Scientist: The target is a PadR family transcriptional regulator from Euryarchaeota, possibly just one domain of it. What is the site like?

Colleague: It is a largely helical surface with neighbouring loops, mixing aromatic and basic side chains.

Scientist: The target sequence is: MTHSGGVINDNVHEQETKQGLYFEYYTERIIKTNLEIIILSMLRRNPMCGYDLIKIIFTKYNVFLSQGTVYPLLYSLKNEGILQAEFNPGNMRSKIYSITKEGETVVEDRLNEFIRAEEYILNSIILSNTQNEI

The starting binder, a nanobody, is: EVQLLESGGGLVQPGGSLRLSCAASGRTSNILAMAWFRQAPGKERELVSEIDSGGNADYADSVKGRFTISRDNSKNTLYLQMNSLKPEDTAVYYCNALQVRGDDLYDYWGQGTLVTVSS

Modelled complex:
């Protein structure tokens, strides 16, 4: 569908210039700053390769991650013993990453602590903002 | 920018041993991992073993317990010690390096060295 409706253009332009910039900024910053926890949460649910992680994060959060950002983290987590990788037959560059038996408790604890911290901070911010919205 | 040169291939009897070497040169900073791949006639190239910058080594199930990957950082050289060789190990063996440069991830390949295990 080509651009042909004048009404849509005006409204979309105004909405994107203000709210889209801040939302995109914070979303990208949160994902990239907490990338380890995001990746561990995804791998706890489903083993997958690094390309799948990049694709799902883009689809879910509209945040692009480069292979040069993601793969060093995967290798670091594997070297720590938290992740393991299985070779993919026929695809030499694709490995399926999963949480190790030894890593299960560590990952669960990190996720729970992260969730607790984020809920605490977010609730504090919400209270302050609600007091300003009278 | 990374050049890889394999050596040490040859003809060996079943049950024998070989040691492959891969000399790395050029811009070798920020290598996440080095690996050995192999390609038998009529088959797809497969990952045999990988060693990361922290020294953590992984192996394909078909070679586990028989092959050992290692690095000598003073010589900038990757090795594959292959013991208890079988006819099914016959292949061209390729050295590979995985490098991070900024936001990009690059693979580098050697030209390969032939290993033949014949009864």
């Amino acid at each position: 569908m080509t651009h042909s409706g004048g009404v849509i253009n005006d409204n979309v332009h105004e909405q994107e210039t203000k709210q889209g910039l801040y939302f995109e900024y914070y979303t990208e910053r949160i994902i990239k700053t907490n990338l380890e926890i995001i990746i561990l949460s995804m791998l706890r649910r489903n083993p997958m390769c690094g390309y799948d992680l990049i694709k799902i994060i883009f689809t879910k959060y509209n945040v692009f991650l480069s292979q040069g950002t993601v793969y060093p983290l995967l290798y670091s987590l594997k070297n720590e013993g938290i992740l393991q990788a299985e070779f993919n037959p026929g695809n030499m560059r694709s490995k399926i990453y999963s949480i190790t038996k030894e890593g299960e408790t560590v990952v669960e604890d990190r996720l729970n602590e992260f969730i607790r911290a984020e809920e605490y901070i977010l609730n504090s911010i919400i209270l302050s903002n609600t007091q300003n919205e009278i | 920018e990374v050049q890889l040169l394999e050596s040490g291939g040859g003809l060996v009897q079943p049950g024998g041993s070989l040691r492959l070497s891969c000399a790395a040169s050029g811009r070798t900073s920020n290598i996440l991992a080095m690996a050995w791949f192999r390609q038998a006639p009529g088959k797809e190239r497969e990952l045999v073993s990988e060693i990361d910058s922290g020294g953590n080594a992984d192996y394909a199930d078909s070679v586990k317990g028989r092959f050992t990957i290692s690095r000598d950082n003073s010589k900038n050289t990757l090795y594959l010690q292959m013991n208890s060789l079988k006819p099914e190990d016959t292949a061209v063996y390729y050295c590979n390096a995985l490098q991070v440069r900024g936001d990009d991830l690059y693979d580098y390949w050697g030209q390969g060295t032939l290993v033949t295990v014949s009864s």

How do they meet?

Colleague: All structures and binding outcomes here are computed, not measured. Numbering is sequential along each chain, with no antibody scheme. The binder's CDR1 and CDR2 loops gather around target Tyr75, CDR3 reaches target Ser66 to Tyr71 and Arg93, and the framework covers target Phe87 and Met92.

Scientist: Each trial alters the incumbent, the best binder so far. What comes of aspartate 52 to asparagine and tyrosine 59 to glycine in CDR2, with aspartate 104 to tyrosine in CDR3?

Colleague: The predicted effect is strongly negative, and no reliable pose emerges. Binder Asp52 originally rests against target Tyr75, while the other two only graze target Phe87 and Gly68. No single swap can be blamed.

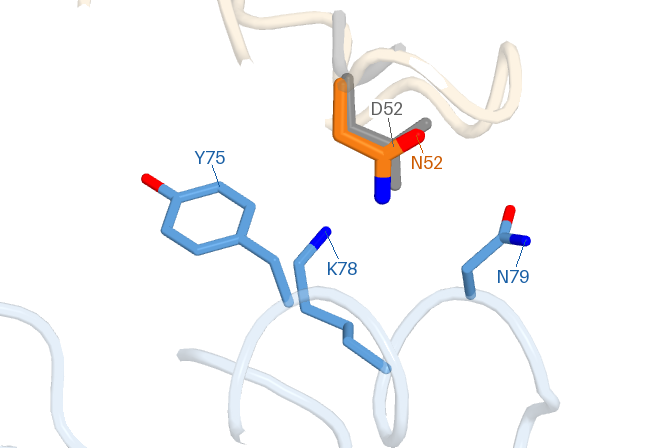
Aspartate 52 to asparagine, overlaid on the earlier pose near target Tyr75, Lys78 and Asn79, with the old side chain gray, the new orange and target residues blue. Here and below, any dashes link polar atoms that lie close in one sampled model; the discussion ignores those that don't recur across predictions.

Scientist: What about glutamate 50 to arginine, in CDR2?

Colleague: It is predicted to bind far more weakly, with no trustworthy placement. The glutamate hydrogen-bonds to target Tyr75 and forms a salt bridge with target Lys95. Arginine probably turns that charge attraction into repulsion.

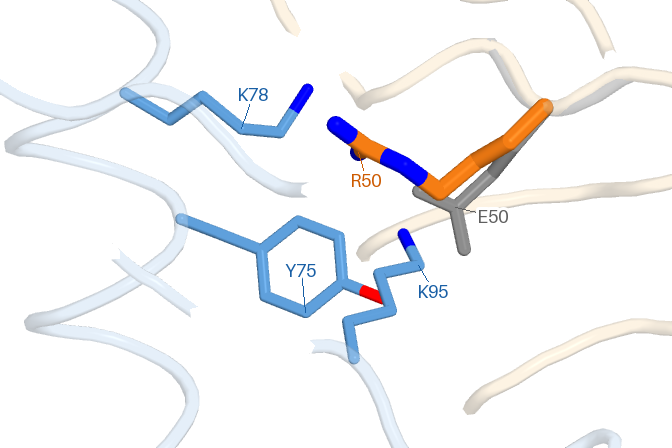
Glutamate 50 to arginine, overlaid on the earlier pose near target Tyr75, Lys78 and Lys95.

Scientist: And leucine 105 to phenylalanine, in CDR3?

Colleague: The modelled interface deteriorates sharply, leaving the pose uncertain. Leucine nestles against target Gln67 and Tyr71, where a broad, rigid ring may not fit.

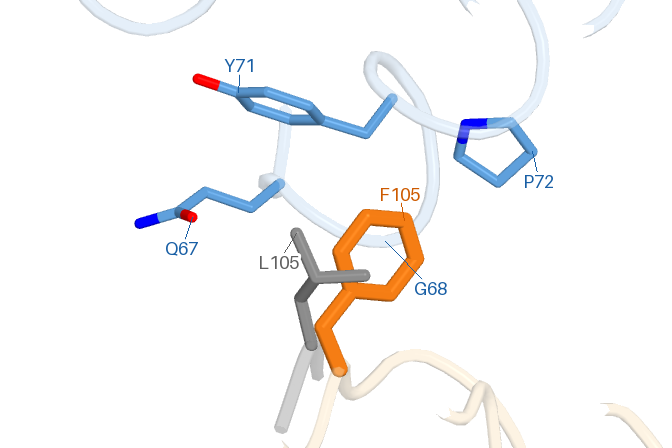
Leucine 105 to phenylalanine, overlaid on the earlier pose near target Gln67, Gly68, Tyr71 and Pro72.

Scientist: Next door, aspartate 104 to phenylalanine?

Colleague: The predicted effect is about neutral. Either side chain only brushes target Gly68, while binder Asp103 trades its backbone hydrogen bond to target Ser66 for another with the same residue.

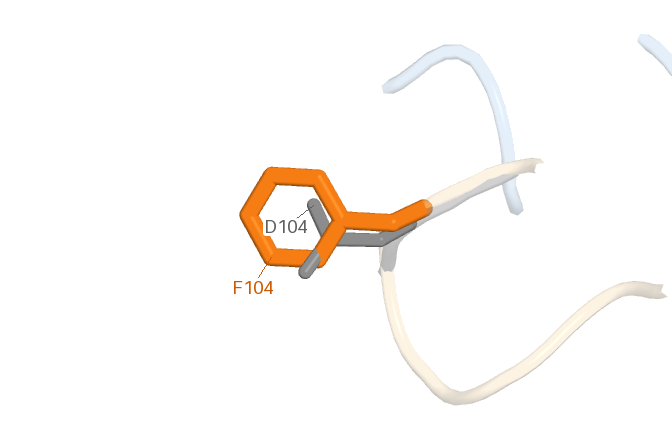
Aspartate 104 to phenylalanine, with no target residue close enough to draw.

Scientist: How does tyrosine 59 to phenylalanine fare?

Colleague: Predicted binding is essentially unchanged. Both rings skim target Phe87, so the hydroxyl seems dispensable.

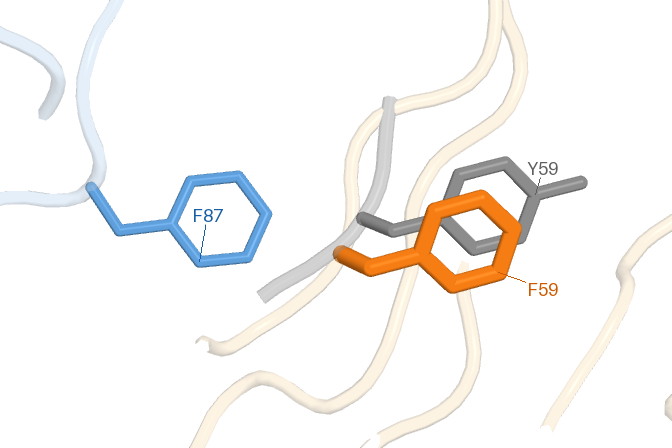
Tyrosine 59 to phenylalanine, beside target Phe87.

Scientist: And alanine 57 to threonine, in CDR2?

Colleague: The modelled interface holds level. Neither residue keeps in contact with the target. Elsewhere, binder Asn56 gains a hydrogen bond to target Asn79 and binder Phe37 loses touch with target Met92. The starting design remains the incumbent.

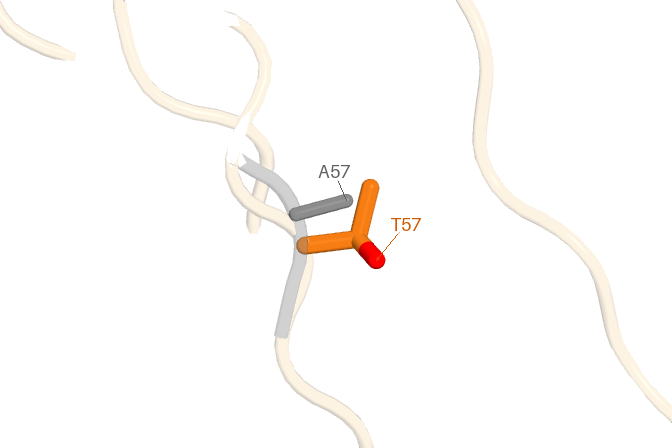
Alanine 57 to threonine, with no target residue within drawing range.

Scientist: What does leucine 32 to phenylalanine do in CDR1?

Colleague: It is predicted to bind much more weakly, and its pose is unreliable. Leucine sits against target Tyr71, Pro72 and Tyr75. Phenylalanine is hydrophobic too, so shape is the likely problem.

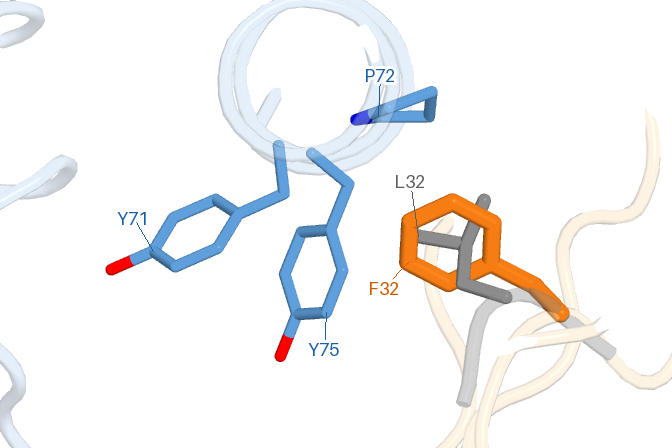
Leucine 32 to phenylalanine, with target Tyr71, Pro72 and Tyr75.

Scientist: Now asparagine 56 to aspartate and tyrosine 59 to histidine in CDR2, with tyrosine 106 to valine in CDR3?

Colleague: The modelled interface improves, and all three carry forward in a new incumbent. Binder position 56 exchanges a hydrogen bond to the backbone of target Lys78 for a salt bridge with that lysine. Position 59 still grazes target Phe87, and 106 has no lasting contact either way. The charge pairing could help, but the swaps come together, so none earns the credit.

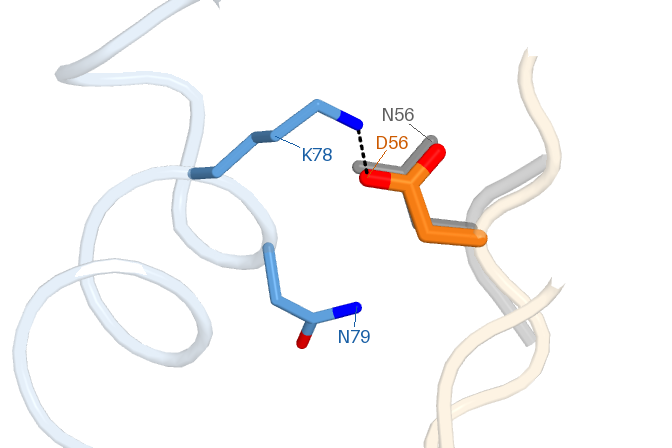
Asparagine 56 to aspartate, near target Lys78 and Asn79.

Scientist: What about glycine 54 to tyrosine, in CDR2?

Colleague: This variant is predicted to bind more tightly and becomes the incumbent. Glycine hardly reaches target Asn79, whereas tyrosine lies against target Tyr75, Ser76 and Asn79. The ring presumably covers helix surface that glycine leaves bare.

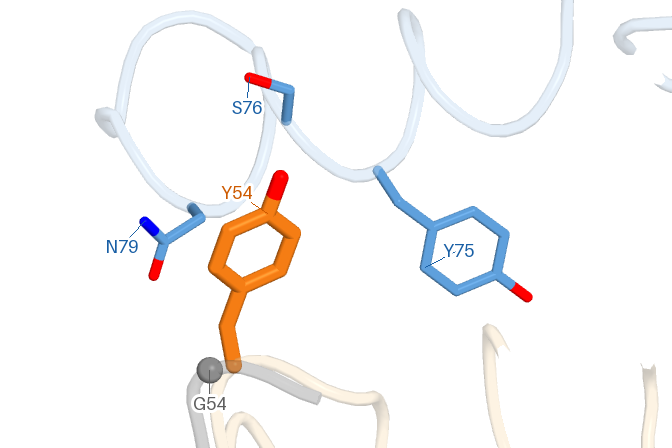
Glycine 54 to tyrosine, with target Tyr75, Ser76 and Asn79.

Scientist: And aspartate 103 to glycine, in CDR3?

Colleague: The predicted effect is heavily negative, with no dependable pose. The aspartate leans on target Ser66, and its backbone hydrogen-bonds to Ser66 and the backbone of target Gly68. Glycine keeps those backbone atoms, but losing the side chain may loosen the loop that positions them.

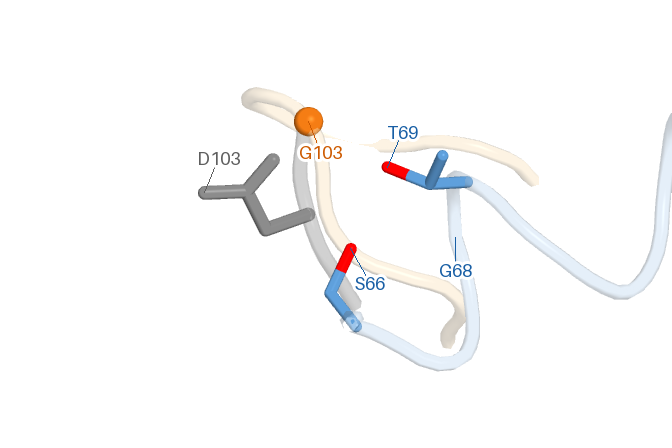
Aspartate 103 to glycine, overlaid on the earlier pose near target Ser66, Gly68 and Thr69.

Scientist: Suppose we combine tyrosine 54 to lysine, aspartate 103 to serine and leucine 105 to glutamine?

Colleague: The modelled interface deteriorates severely, and the binder has no convincing placement. The swaps replace the ring against target Tyr75, the aspartate at target Ser66 and the hydrophobic contact with target Tyr71. Any of them could be responsible.

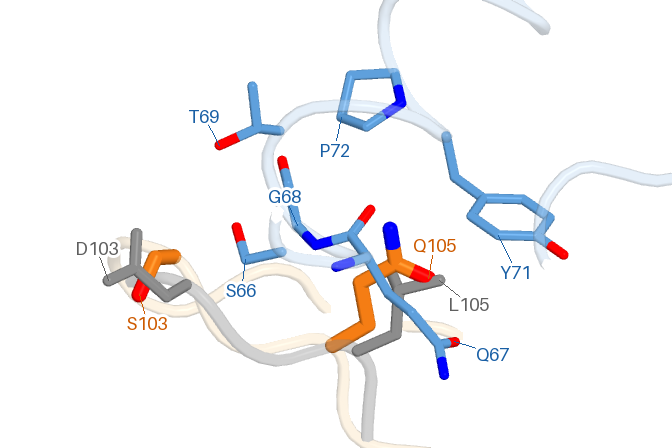
Leucine 105 to glutamine and aspartate 103 to serine, overlaid on the earlier pose near target Ser66, Gln67, Gly68, Thr69, Tyr71 and Pro72.

Scientist: What happens with leucine 98 to isoleucine, in CDR3?

Colleague: The predicted effect is positive, making this the incumbent. Leucine by now only skims target Tyr75 and Arg93, while isoleucine presses against Tyr75 and target Met92. Binder Ala35 and Leu47 also gain contact with Met92, and binder Phe37 with target Asn91, though binder Trp109 lets go of Met92. Branching nearer the backbone may let the methionine settle more snugly.

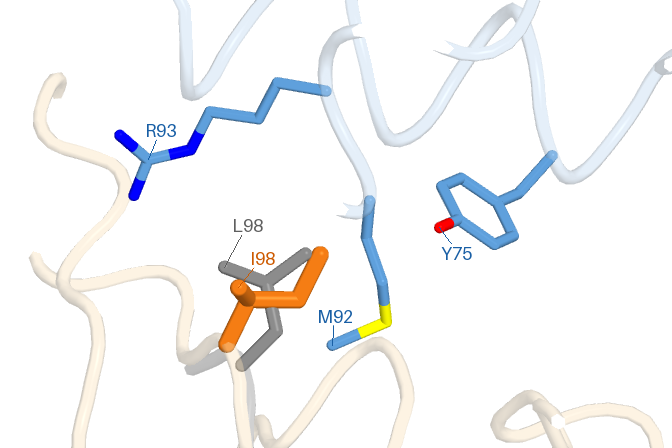
Leucine 98 to isoleucine, with target Tyr75, Met92 and Arg93.

Scientist: And aspartate 107 to glutamine, also in CDR3?

Colleague: It is predicted to bind more weakly. A salt bridge with target Arg93 dwindles to a glancing contact, and the surrounding gains and loss seen with isoleucine reverse. The charge pair may help hold this part of the target in place.

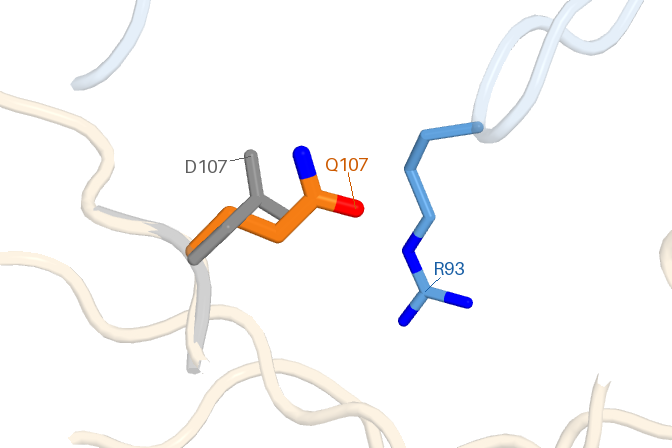
Aspartate 107 to glutamine, beside target Arg93.

Scientist: What about glutamate 50 to aspartate?

Colleague: The modelled interface deteriorates, and the binder docks differently. Glutamate engages target Tyr75, Met92 and Lys95, but aspartate instead hydrogen-bonds to the backbone of target Gly68. The charge is the same, so reach seems to matter too.

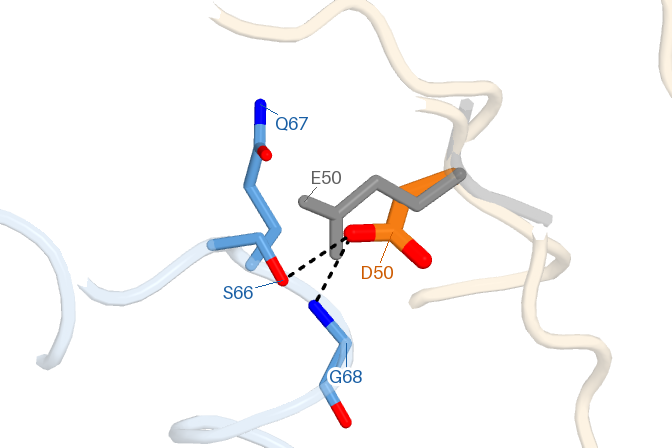
Glutamate 50 to aspartate, with the old binder overlaid on the new pose near target Ser66, Gln67 and Gly68.

Scientist: And tyrosine 54 to arginine?

Colleague: Here the predicted effect is negative. The pose changes, and arginine keeps no hold on the target. A flexible, charged chain seems a poor substitute for a flat ring against target Tyr75, Ser76 and Asn79.

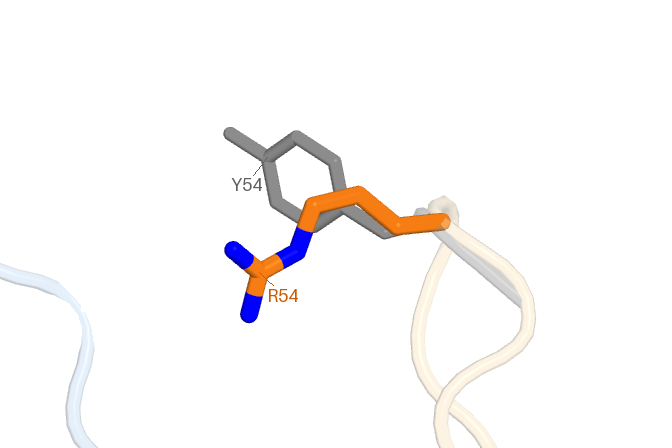
Tyrosine 54 to arginine, with the old binder overlaid on the new pose and no target residue near enough to draw.

Scientist: How about leucine 105 to aspartate?

Colleague: It is predicted to bind far more weakly, without a credible pose. In the incumbent, leucine contacts target Gln67, Tyr71 and Arg93, and its backbone hydrogen-bonds to Arg93. Despite that nearby positive charge, the spot appears to suit a hydrophobic side chain of leucine's shape.

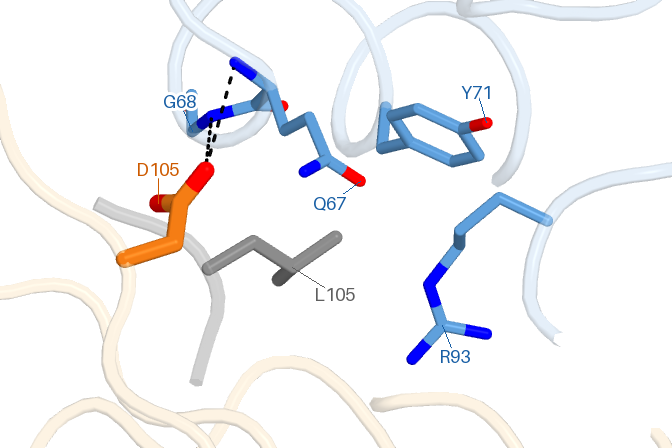
Leucine 105 to aspartate, near target Gln67, Gly68, Tyr71 and Arg93.

Scientist: What of tyrosine 54 to aspartate, aspartate 56 to glutamate and aspartate 58 to threonine, all in CDR2?

Colleague: The modelled interface deteriorates greatly, and the pose shifts. Binder position 54 loses its contacts, as does 56, which by now only brushes target Lys78 and Asn79. Position 58 gives up its salt bridge with Lys78 and its contact with target Phe87. Binder Ala35 and Phe37 also part from target Met92. Each swap's share is unclear.

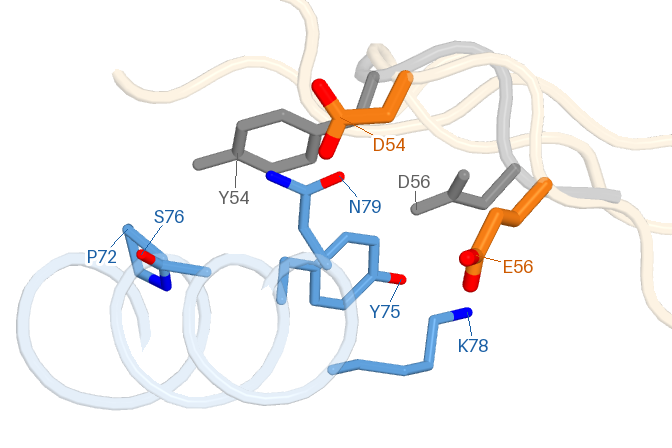
Tyrosine 54 to aspartate and aspartate 56 to glutamate, near target Pro72, Tyr75, Ser76, Lys78 and Asn79.

Scientist: And leucine 32 to methionine?

Colleague: Its predicted effect is negative. Methionine still meets target Tyr71, Pro72 and Tyr75, so local contacts don't explain it. Farther off, binder Glu50 loses its hydrogen bond to Tyr75, binder Phe37 leaves target Met92, and binder Leu47 moves from target Lys95 to Pro89. Leucine's shape may seat the whole binder better.

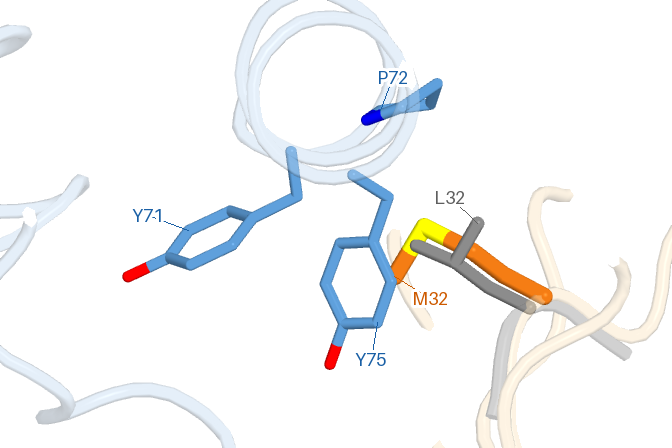
Leucine 32 to methionine, with target Tyr71, Pro72 and Tyr75.

Scientist: Which design is best overall?

Colleague: The one carrying Tyr54, Asp56, His59, Ile98 and Val106. It is predicted to bind far more tightly than the start, with a confidently modelled interface.

Its sequence is: EVQLLESGGGLVQPGGSLRLSCAASGRTSNILAMAWFRQAPGKERELVSEIDSYGDADHADSVKGRFTISRDNSKNTLYLQMNSLKPEDTAVYYCNAIQVRGDDLVDYWGQGTLVTVSS

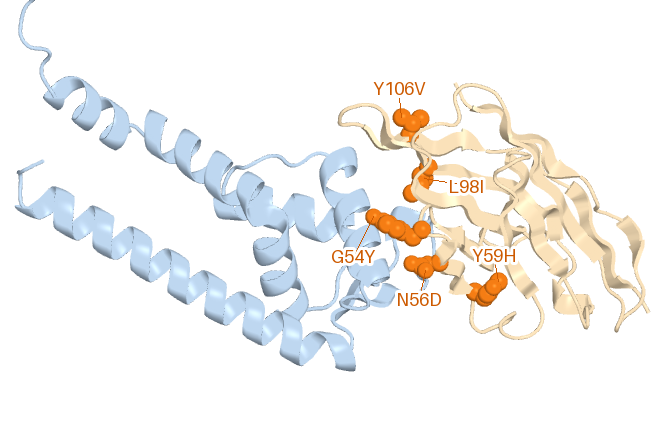
The final complex, with the target pale blue, the binder pale orange and side chains that differ from the start as orange spheres.

Scientist: So what does this target want from a binder?

Colleague: The predictions favor close packing around target Tyr75 and Met92, with leucine at binder position 32, tyrosine at 54 and isoleucine at 98, supported by Ala33, Ala35, Phe37 and Leu47. Along the CDR3 edge, they favor Leu105 against target Tyr71 and Asp103 at target Ser66 and Gly68.

They also favor acidic partners for the target's basic residues: binder Glu50 for Lys95, Asp107 for Arg93 and, though never tested alone, Asp58 for Lys78. Binder positions 57, 59 and 104 tolerate the single swaps tried. The predictions argue against phenylalanine at 32 or 105, methionine at 32, charge at 54 or 105, glycine at 103, neutralizing 107, and shortening Glu50 or reversing its charge.